# Side-chain choices in a minibinder for a Pseudomonas DUF4303 protein

The target is a DUF4303 domain-containing protein from Pseudomonas.

Target sequence: MNWQALESTALTLVTKALQDLSVEHPDEQFYACALYTDSSAMTMAVAVNSVEALEEKLKGEGEEEREELMPYYKWASSEWKYEGWKGEYFKDICKDLREASDRSDILRFKERLLSLMVNVLSSLRREGFFSSFKIQEPMLFVTVTDDDGAEELENKTAELLNSSEGYNYFIRRFDG

Starting binder sequence: SVALKYSIMKRRNKIRYLAKVLIILIEDGDMGPPFFQEFLDRFNKLAKDFLEDPDAPEELKDEVREIVRELEEAIEKGNR

The predicted pose of the binder on its target:
């Protein structure tokens, strides 16, 4: 696997997907963006949620149920409206991941993929990509959708990708 | 409890995600080793455990049953 070339391609495609999102939904306030894979590192996808999408998800819940469910719906990227956004853009990346010869060391391969996803999001933040969004500093993190231990990864990557203030808020997201 | 509700919803989402991966593999013609059977075995175990769990709401079990049916149809079509 040429990891530098893969990272460059991933940055291009994530950028395109997020640009499409803002064009297609120009009035929404995107508060969070995550990149994610599966526990076998066969996939790469982007998930985004907005204030508006979160409210729609909570619509129809009673006041007590809203308070109980708010942290989950707000931060569980698998529940977000724009989970798997423009997944067709990532089809070739996912095929390359499945076919990579260096999967023989799966733990190292997964670590390199997770690091690549952090680097992509870090590049977007550093380059000022989100300055055109209504929320200019969305919460950024990396996760794994079928891993029970994903919260630790989410916390670690959020520390790398967000301000200290954002990170301190994020690690308390499930405290109630 | 809130923690139990989160755990149940996360398990349903894991089942849903594995089905999506399996459908992608079927559509790409990748129904052989090493990945298809590994993911199918994982999916089947999680779905069975979920449907047998007395704490899982019937509404979510209905969703999982629909996912199982859709995947079985996709597998049959991919085998032709």
């Amino acid at each position: 696997m040429n990891w530098q070339a893969l990272e460059s391609t991933a940055l291009t495609l994530v950028t395109k997907a997020l640009q499409d999102l803002s064009v297609e939904h120009p009035d929404e306030q995107f508060y969070a963006c995550a990149l994610y894979t599966d526990s076998s590192a066969m996939t790469m996808a982007v998930a985004v949620n907005s204030v508006e999408a979160l409210e729609e998800k909570l619509k129809g819940e009673g006041e007590e149920e809203r308070e109980e469910l708010m942290p989950y719906y707000k931060w569980a990227s698998s529940e977000w409206k724009y989970e798997g956004w423009k997944g067709e853009y990532f089809k070739d990346i996912c095929k390359d991941l499945r076919e990579a010869s260096d999967r023989s060391d799966i733990l190292r391969f997964k670590e390199r993929l997770l690091s690549l996803m952090v680097n992509v999001l870090s590049s977007l933040r550093r380059e000022g990509f989100f300055s055109s969004f209504k929320i200019q500093e969305p919460m950024l993190f990396v996760t794994v959708t079928d891993d029970d231990g994903a919260e630790e990864l989410e916390n670690k990557t959020a520390e790398l990708l967000n301000s200290s203030e954002g990170y301190n808020y994020f690690i308390r997201r499930f405290d109630g | 409890s809130v923690a139990l509700k989160y755990s149940i919803m996360k398990r349903r989402n894991k089942i849903r995600y594995l089905a999506k991966v399996l459908i992608i593999l079927i559509e790409d013609g990748d129904m052989g080793p090493p990945f298809f059977q590994e993911f199918l075995d994982r999916f089947n175990k999680l779905a069975k455990d979920f449907l047998e769990d007395p704490d899982a709401p019937e509404e979510l079990k209905d969703e999982v049953r629909e996912i199982v049916r859709e995947l079985e149809e996709a597998i049959e079509k991919g085998n032709r």

All structures here are computed, so every effect on binding is a prediction rather than a measurement.

## The middle of binder helix 1 and its surroundings

Should I expect R12F/R42S to boost binding? No, a decline is predicted. The binder's R12, in helix 1, forms a salt bridge with target E79, while its R42, in helix 2, pairs with target D146 and hydrogen-bonds to target S39. Neither phenylalanine nor serine keeps a lasting contact, and binder K5 also trades its salt bridge with target E68 for packing against L69. Lost charge pairing probably explains the decline, though the cost cannot be divided between the replacements. The parent sequence, meaning the best design so far, remains the starting one.

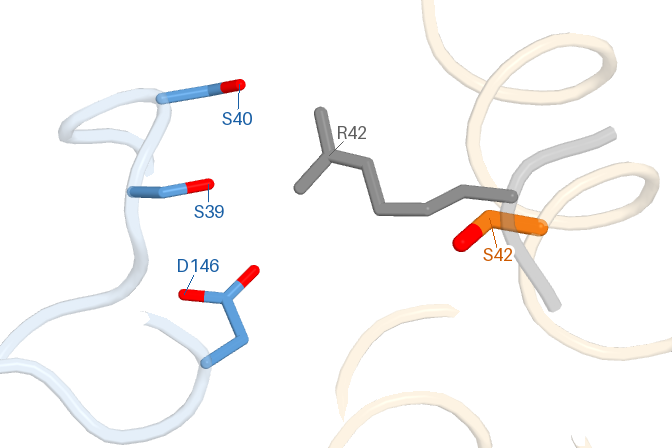
R42S is shown near target S39, S40 and D146, with the old side chain in gray, the new one in orange and target residues in blue. In every panel, a dashed line is a polar contact in that particular model; a bond that most other predictions lack is treated as absent in the text.

Is R12A/K14L harmful or helpful? Harmful, according to the prediction. Alanine at binder position 12 gives up the salt bridge to target E79. Leucine at position 14, also in helix 1, rests against target D146 as the lysine does, but cannot pair with target D148. The bridge from binder K5 to target E68 goes too. This step does not show whether both replacements are costly, and neither is kept.

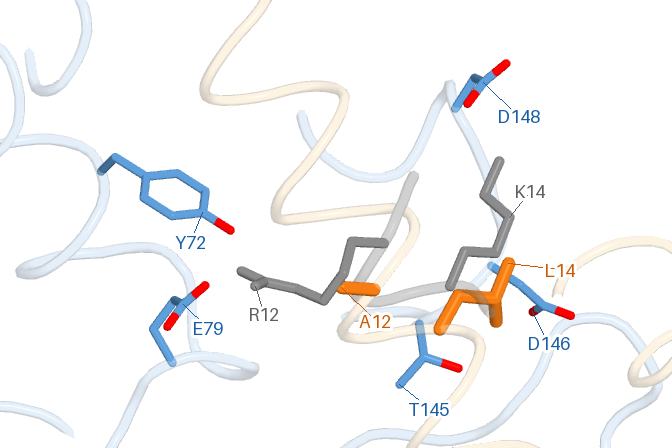
R12A/K14L is shown with target Y72, E79, T145, D146 and D148.

Could you tell me whether R12Y/E38L makes this a weaker binder? Yes, it is predicted to be weaker. Tyrosine offers no stable substitute for the bridge to target E79, and binder K10 loses its packing against target Y72. In helix 2, binder E38 only grazes target S40, and leucine there finds no regular partner. The parent sequence stays. Every step so far removes R12 and fares worse, which suggests that its charge matters, although it is never replaced alone.

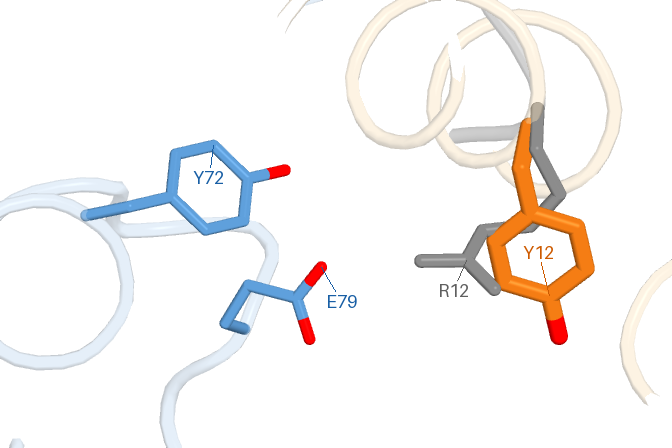
R12Y is shown beside target Y72 and E79.

Would R16L/L18F help or hurt the interaction with the target? Neither, really, as modelled. Both helix 1 residues are marginal contacts in the parent sequence: R16 brushes target S78, and L18 just reaches target D146. Leucine at 16 has no persistent contact, while phenylalanine at 18 settles against D146. The effects could be small or could cancel, and the pair is not carried forward.

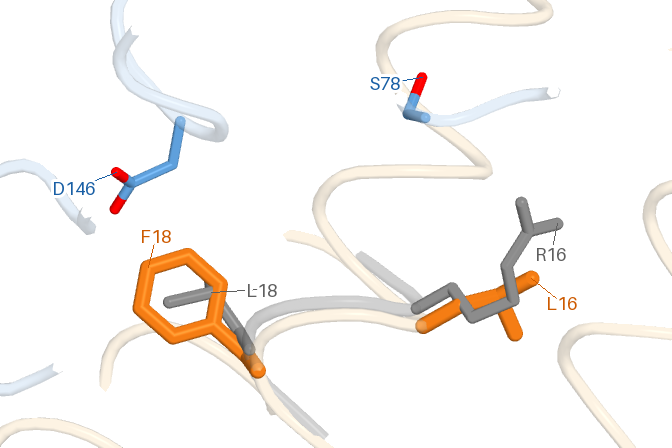
R16L/L18F is shown with target S78 and D146.

Is Y17A worth making in the binder? Probably, yes: a large gain in binding is predicted. The binder's Y17, in helix 1, lies against target Y36, D38 and T145 and hydrogen-bonds to T43. Alanine keeps only the contact with T145, but farther along the helix, binder V21 now meets target D38 and binder L25 meets target M42.

A plausible reading is that the bulky ring props the helix away from the target, whereas a methyl group lets it sit closer. A residue with many contacts can still be a poor fit for the interface as a whole. Y17A joins the parent sequence.

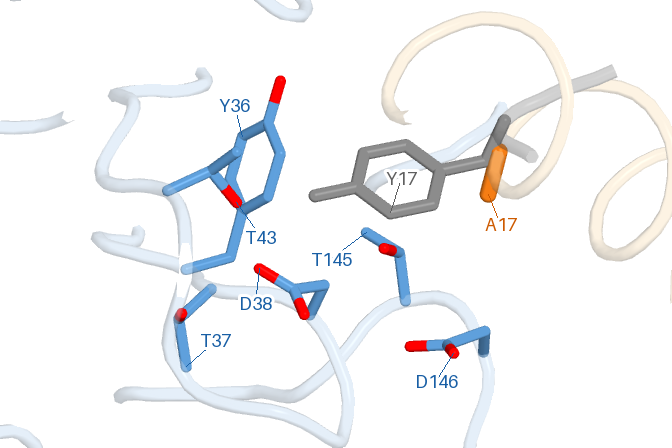
Y17A is shown among target Y36, D38, T43, T145 and D146.

## The two ends of the binder

Should I expect R80Q to boost binding? No, expect essentially no change. Position 80 lies in a loop at the binder's C-terminus, where neither arginine nor glutamine engages the target consistently. Unlike R12 and R42, this arginine has no acidic partner on the target to lose, which probably explains the indifference. The parent sequence keeps R80.

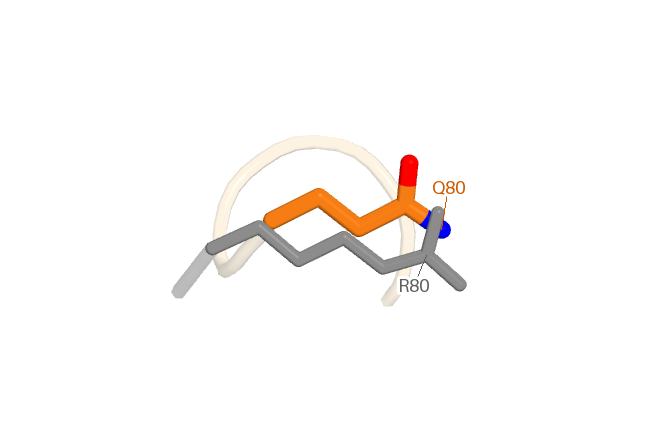
R80Q is shown with no target residue near enough to be drawn.

Is V2A harmful or helpful? Neither, going by the prediction. The binder's V2, at the beginning of helix 1, leans on target E68. Alanine preserves that contact and adds a hydrogen bond to E68 through its own backbone. The smaller side chain seems sufficient here but brings no clear advantage, so V2 stays.

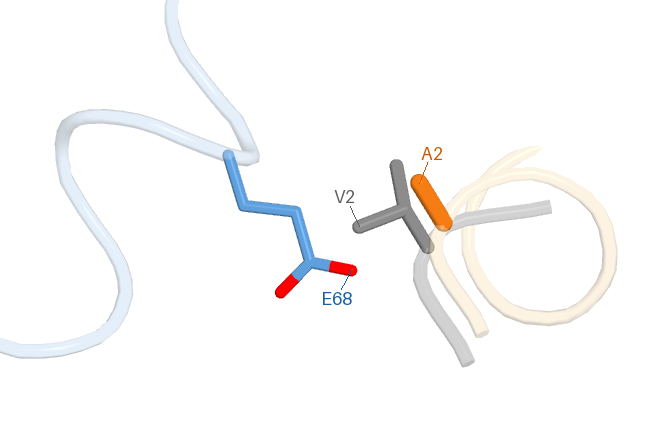
V2A is shown next to target E68.

## Binder helix 2 and the target loops it faces

Might F39L make this a weaker binder of the target? Yes, weaker binding is predicted. The ring of binder F39 spans target D38, S40 and M42, whereas leucine reaches only M42. Nearby, binder F35 also loses contact with target R103. Leucine is still hydrophobic, so the likely shortfall is size and shape: a broad, flat side chain covers more of this loop. The replacement is not kept.

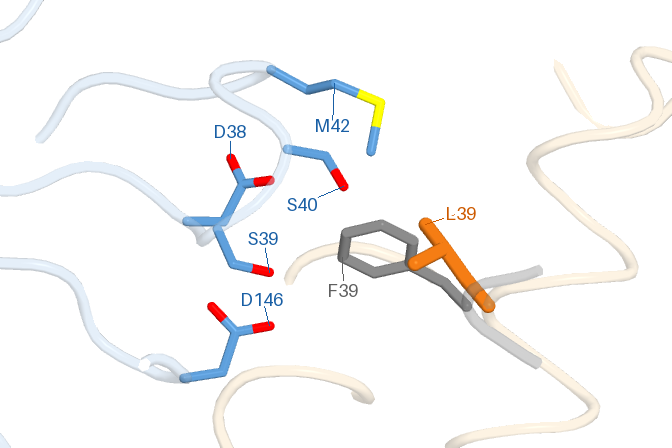
F39L is shown with target D38, S39, S40, M42 and D146.

Would R42L help or hurt the interaction? It is predicted to hurt. The binder's R42 hydrogen-bonds to target S39 and to the backbone of target D146, and forms a salt bridge with the D146 side chain. Leucine has neither the charge nor the hydrogen-bond donors for this, and makes no lasting contact. Because the replacement comes alone, it supports a role for R42 more directly than R12F/R42S does. The arginine remains.

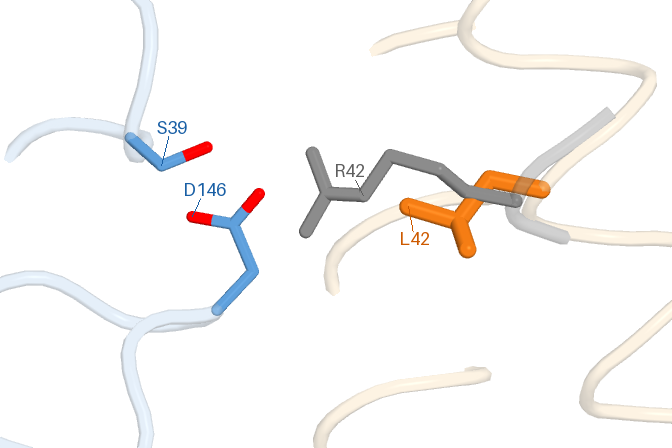
R42L is shown beside target S39 and D146.

What about K10L/F39G for the binder: is it worth it? Probably not, as binding is predicted to fall. In helix 1, leucine at 10 lies against target Y72 just as lysine does. Glycine at 39 has no side chain and gives up target D38, S40 and M42. Elsewhere, binder Y6 gains contact with target F174, but binder R16 loses a hydrogen bond to the backbone of target S78, and binder L18 and D28 stop packing against target D146 and R98, respectively.

Given F39L, the missing ring is a reasonable suspect, and glycine also tends to destabilize helices, but a contribution from K10L cannot be excluded. The parent sequence still carries only Y17A.

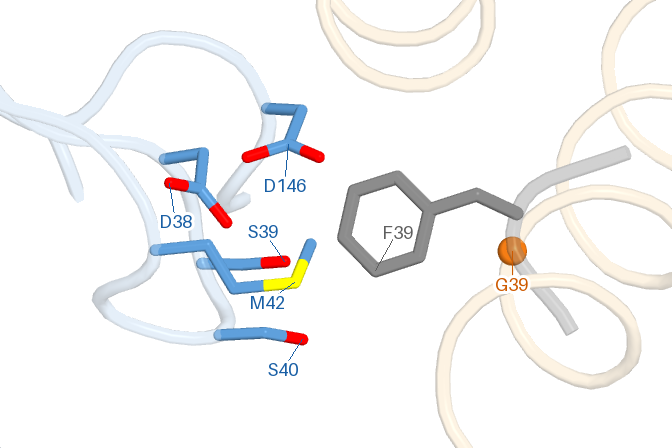
F39G is shown with target D38, S39, S40, M42 and D146.

## Around target D146 and M42

Should I expect K14I to boost binding? Yes, a boost is predicted. The binder's K14 lies against target D146 and forms a salt bridge with D148, while isoleucine packs against both aspartates. In addition, the backbone of binder K10 gains a hydrogen bond to target Y72, and binder A17 reaches target D146.

An exposed salt bridge can be worth little, since both partners must shed water to form it, and a compact side chain may seat the helix better here. The earlier K14L comes paired with the loss of R12, so it does not contradict this reading. K14I joins Y17A in the parent sequence.

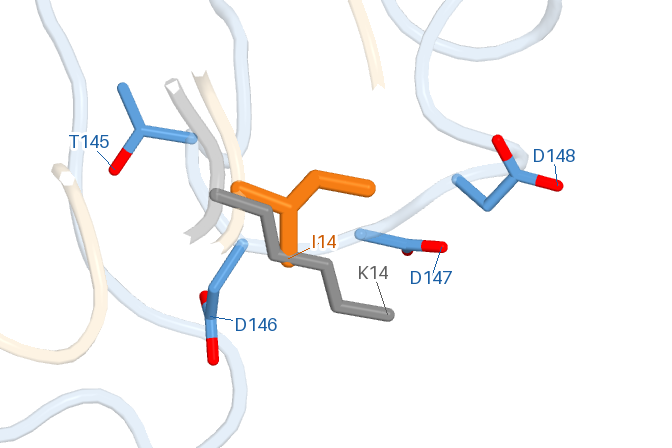
K14I is shown against target T145, D146, D147 and D148.

Is F35M harmful or helpful? Apparently neither, with predicted binding about level. In helix 2, binder F35 sits against target M42 and R103, and methionine reaches the same residues. The backbone hydrogen bond from binder K10 to target Y72 disappears without an evident penalty. A flexible nonpolar chain seems able to stand in for the ring, but the parent sequence retains F35.

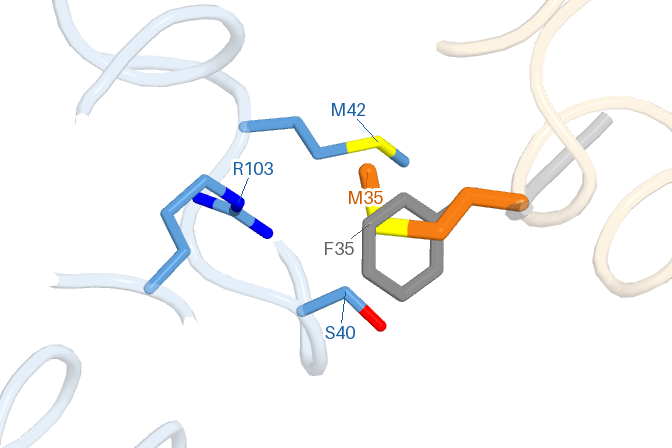
F35M is shown near target S40, M42 and R103.

Can you tell me if F39W weakens the binder? It is not weaker in the prediction, just about equivalent. Tryptophan covers target D38, S40 and M42 as phenylalanine does, while also touching D146 and hydrogen-bonding to S40. The contacts do not explain why these additions bring no gain. Together with the leucine and glycine variants, this step suggests that position 39 needs a large ring and that either will serve. F39 stays.

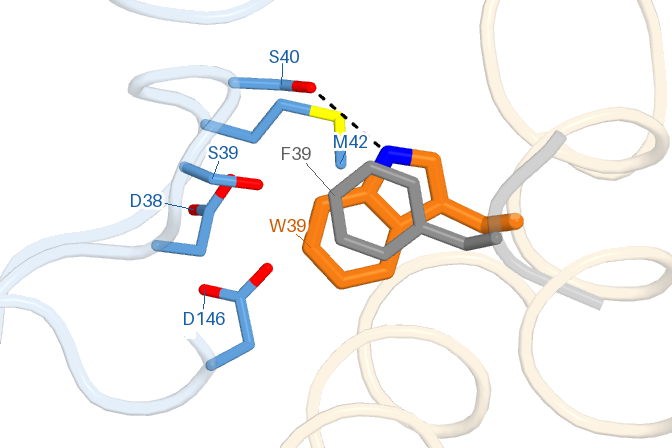
F39W is shown with target D38, S39, S40, M42 and D146.

Would I14Y help or hurt the interaction with the target? Hurt, as modelled. The binder's I14 packs against target D146 and D148. Tyrosine keeps the D146 contact and hydrogen-bonds to the D148 side chain and the backbone of D147 and D148. However, binder K10 loses its backbone hydrogen bond to target Y72, binder A17 parts from target D146, and binder F39 parts from target D38. The long aromatic side chain may win its local bonds at the expense of the surrounding fit. I14 remains in the parent sequence.

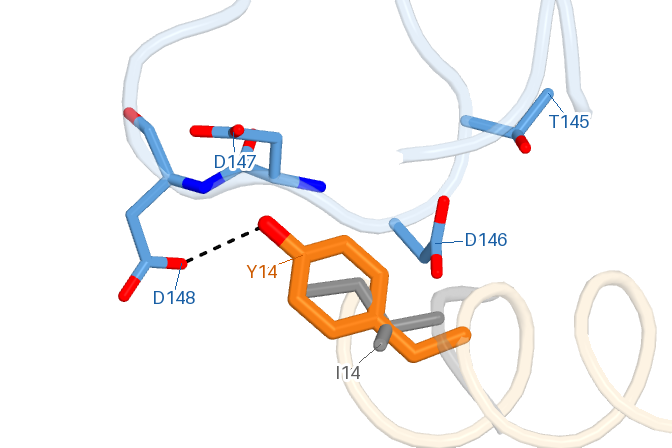
I14Y is shown against target T145, D146, D147 and D148.

## Early helix 1 and the binder's connecting loop

Is Y6I/P33N worth considering for the binder? Probably, yes, since a gain in binding is predicted. The binder's Y6 hydrogen-bonds to the backbone of target E68 and lies against Y72 and F174, whereas isoleucine nestles against target L69 and Y72. In the loop, binder P33 has no regular target partner, and asparagine only skims target M42 and R98.

The neighbors of position 6 rearrange as well. Binder V2 gains target L69, binder K5 switches its salt bridge from target E68 to E61, and binder M9 moves from target L69 to Y73. Binder K10 loses its backbone hydrogen bond to target Y72. Repacking at this end of the helix could explain the gain, but so could a change in the loop once proline is gone, and neither replacement is tested alone. Both are carried forward.

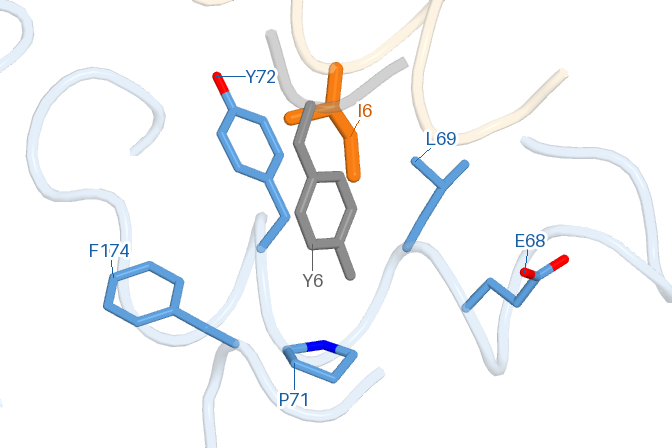
Y6I is shown with target E68, L69, P71, Y72 and F174.

## The interface as a whole

The best design in the series is Y6I/K14I/Y17A/P33N. It is predicted to bind far better than the starting design, and its interface is modelled with confidence.

Final binder sequence: SVALKISIMKRRNIIRALAKVLIILIEDGDMGNPFFQEFLDRFNKLAKDFLEDPDAPEELKDEVREIVRELEEAIEKGNR

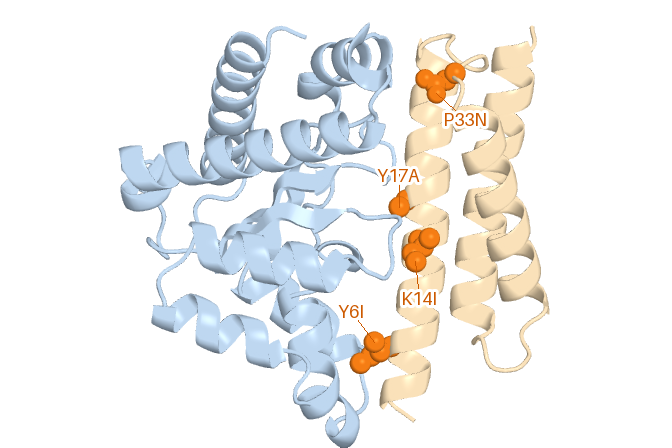
The whole final complex is shown with the target in pale blue, the binder in pale orange and the side chains that differ from the start as orange spheres.

The predictions favor a binder whose helix 1 fits closely against the target loop containing T145, D146 and D148. The clearest preference is for alanine over tyrosine at binder position 17, which brings binder V21 and L25 into contact with target D38 and M42. Position 14 is best served by a compact hydrophobic residue, isoleucine. Isoleucine at 6, facing target L69 and Y72, is favored in combination with asparagine at 33.

On helix 2, the predictions favor a large aromatic residue at 39 to cover target D38, S40 and M42, and arginine at 42 for target S39 and D146. Position 35 accepts phenylalanine or methionine. Back on helix 1, arginine at 12 also appears useful for pairing with target E79, although that evidence comes only from paired replacements. Other polar contacts in the model are untested: binder N13 with target Y72 and E79, binder K20 with target E83, and binder D28 and D30 with target R98.

The changes to avoid, on these predictions, are tyrosine at binder positions 14 and 17, a smaller side chain at 39, and uncharged replacements for R42 and probably R12.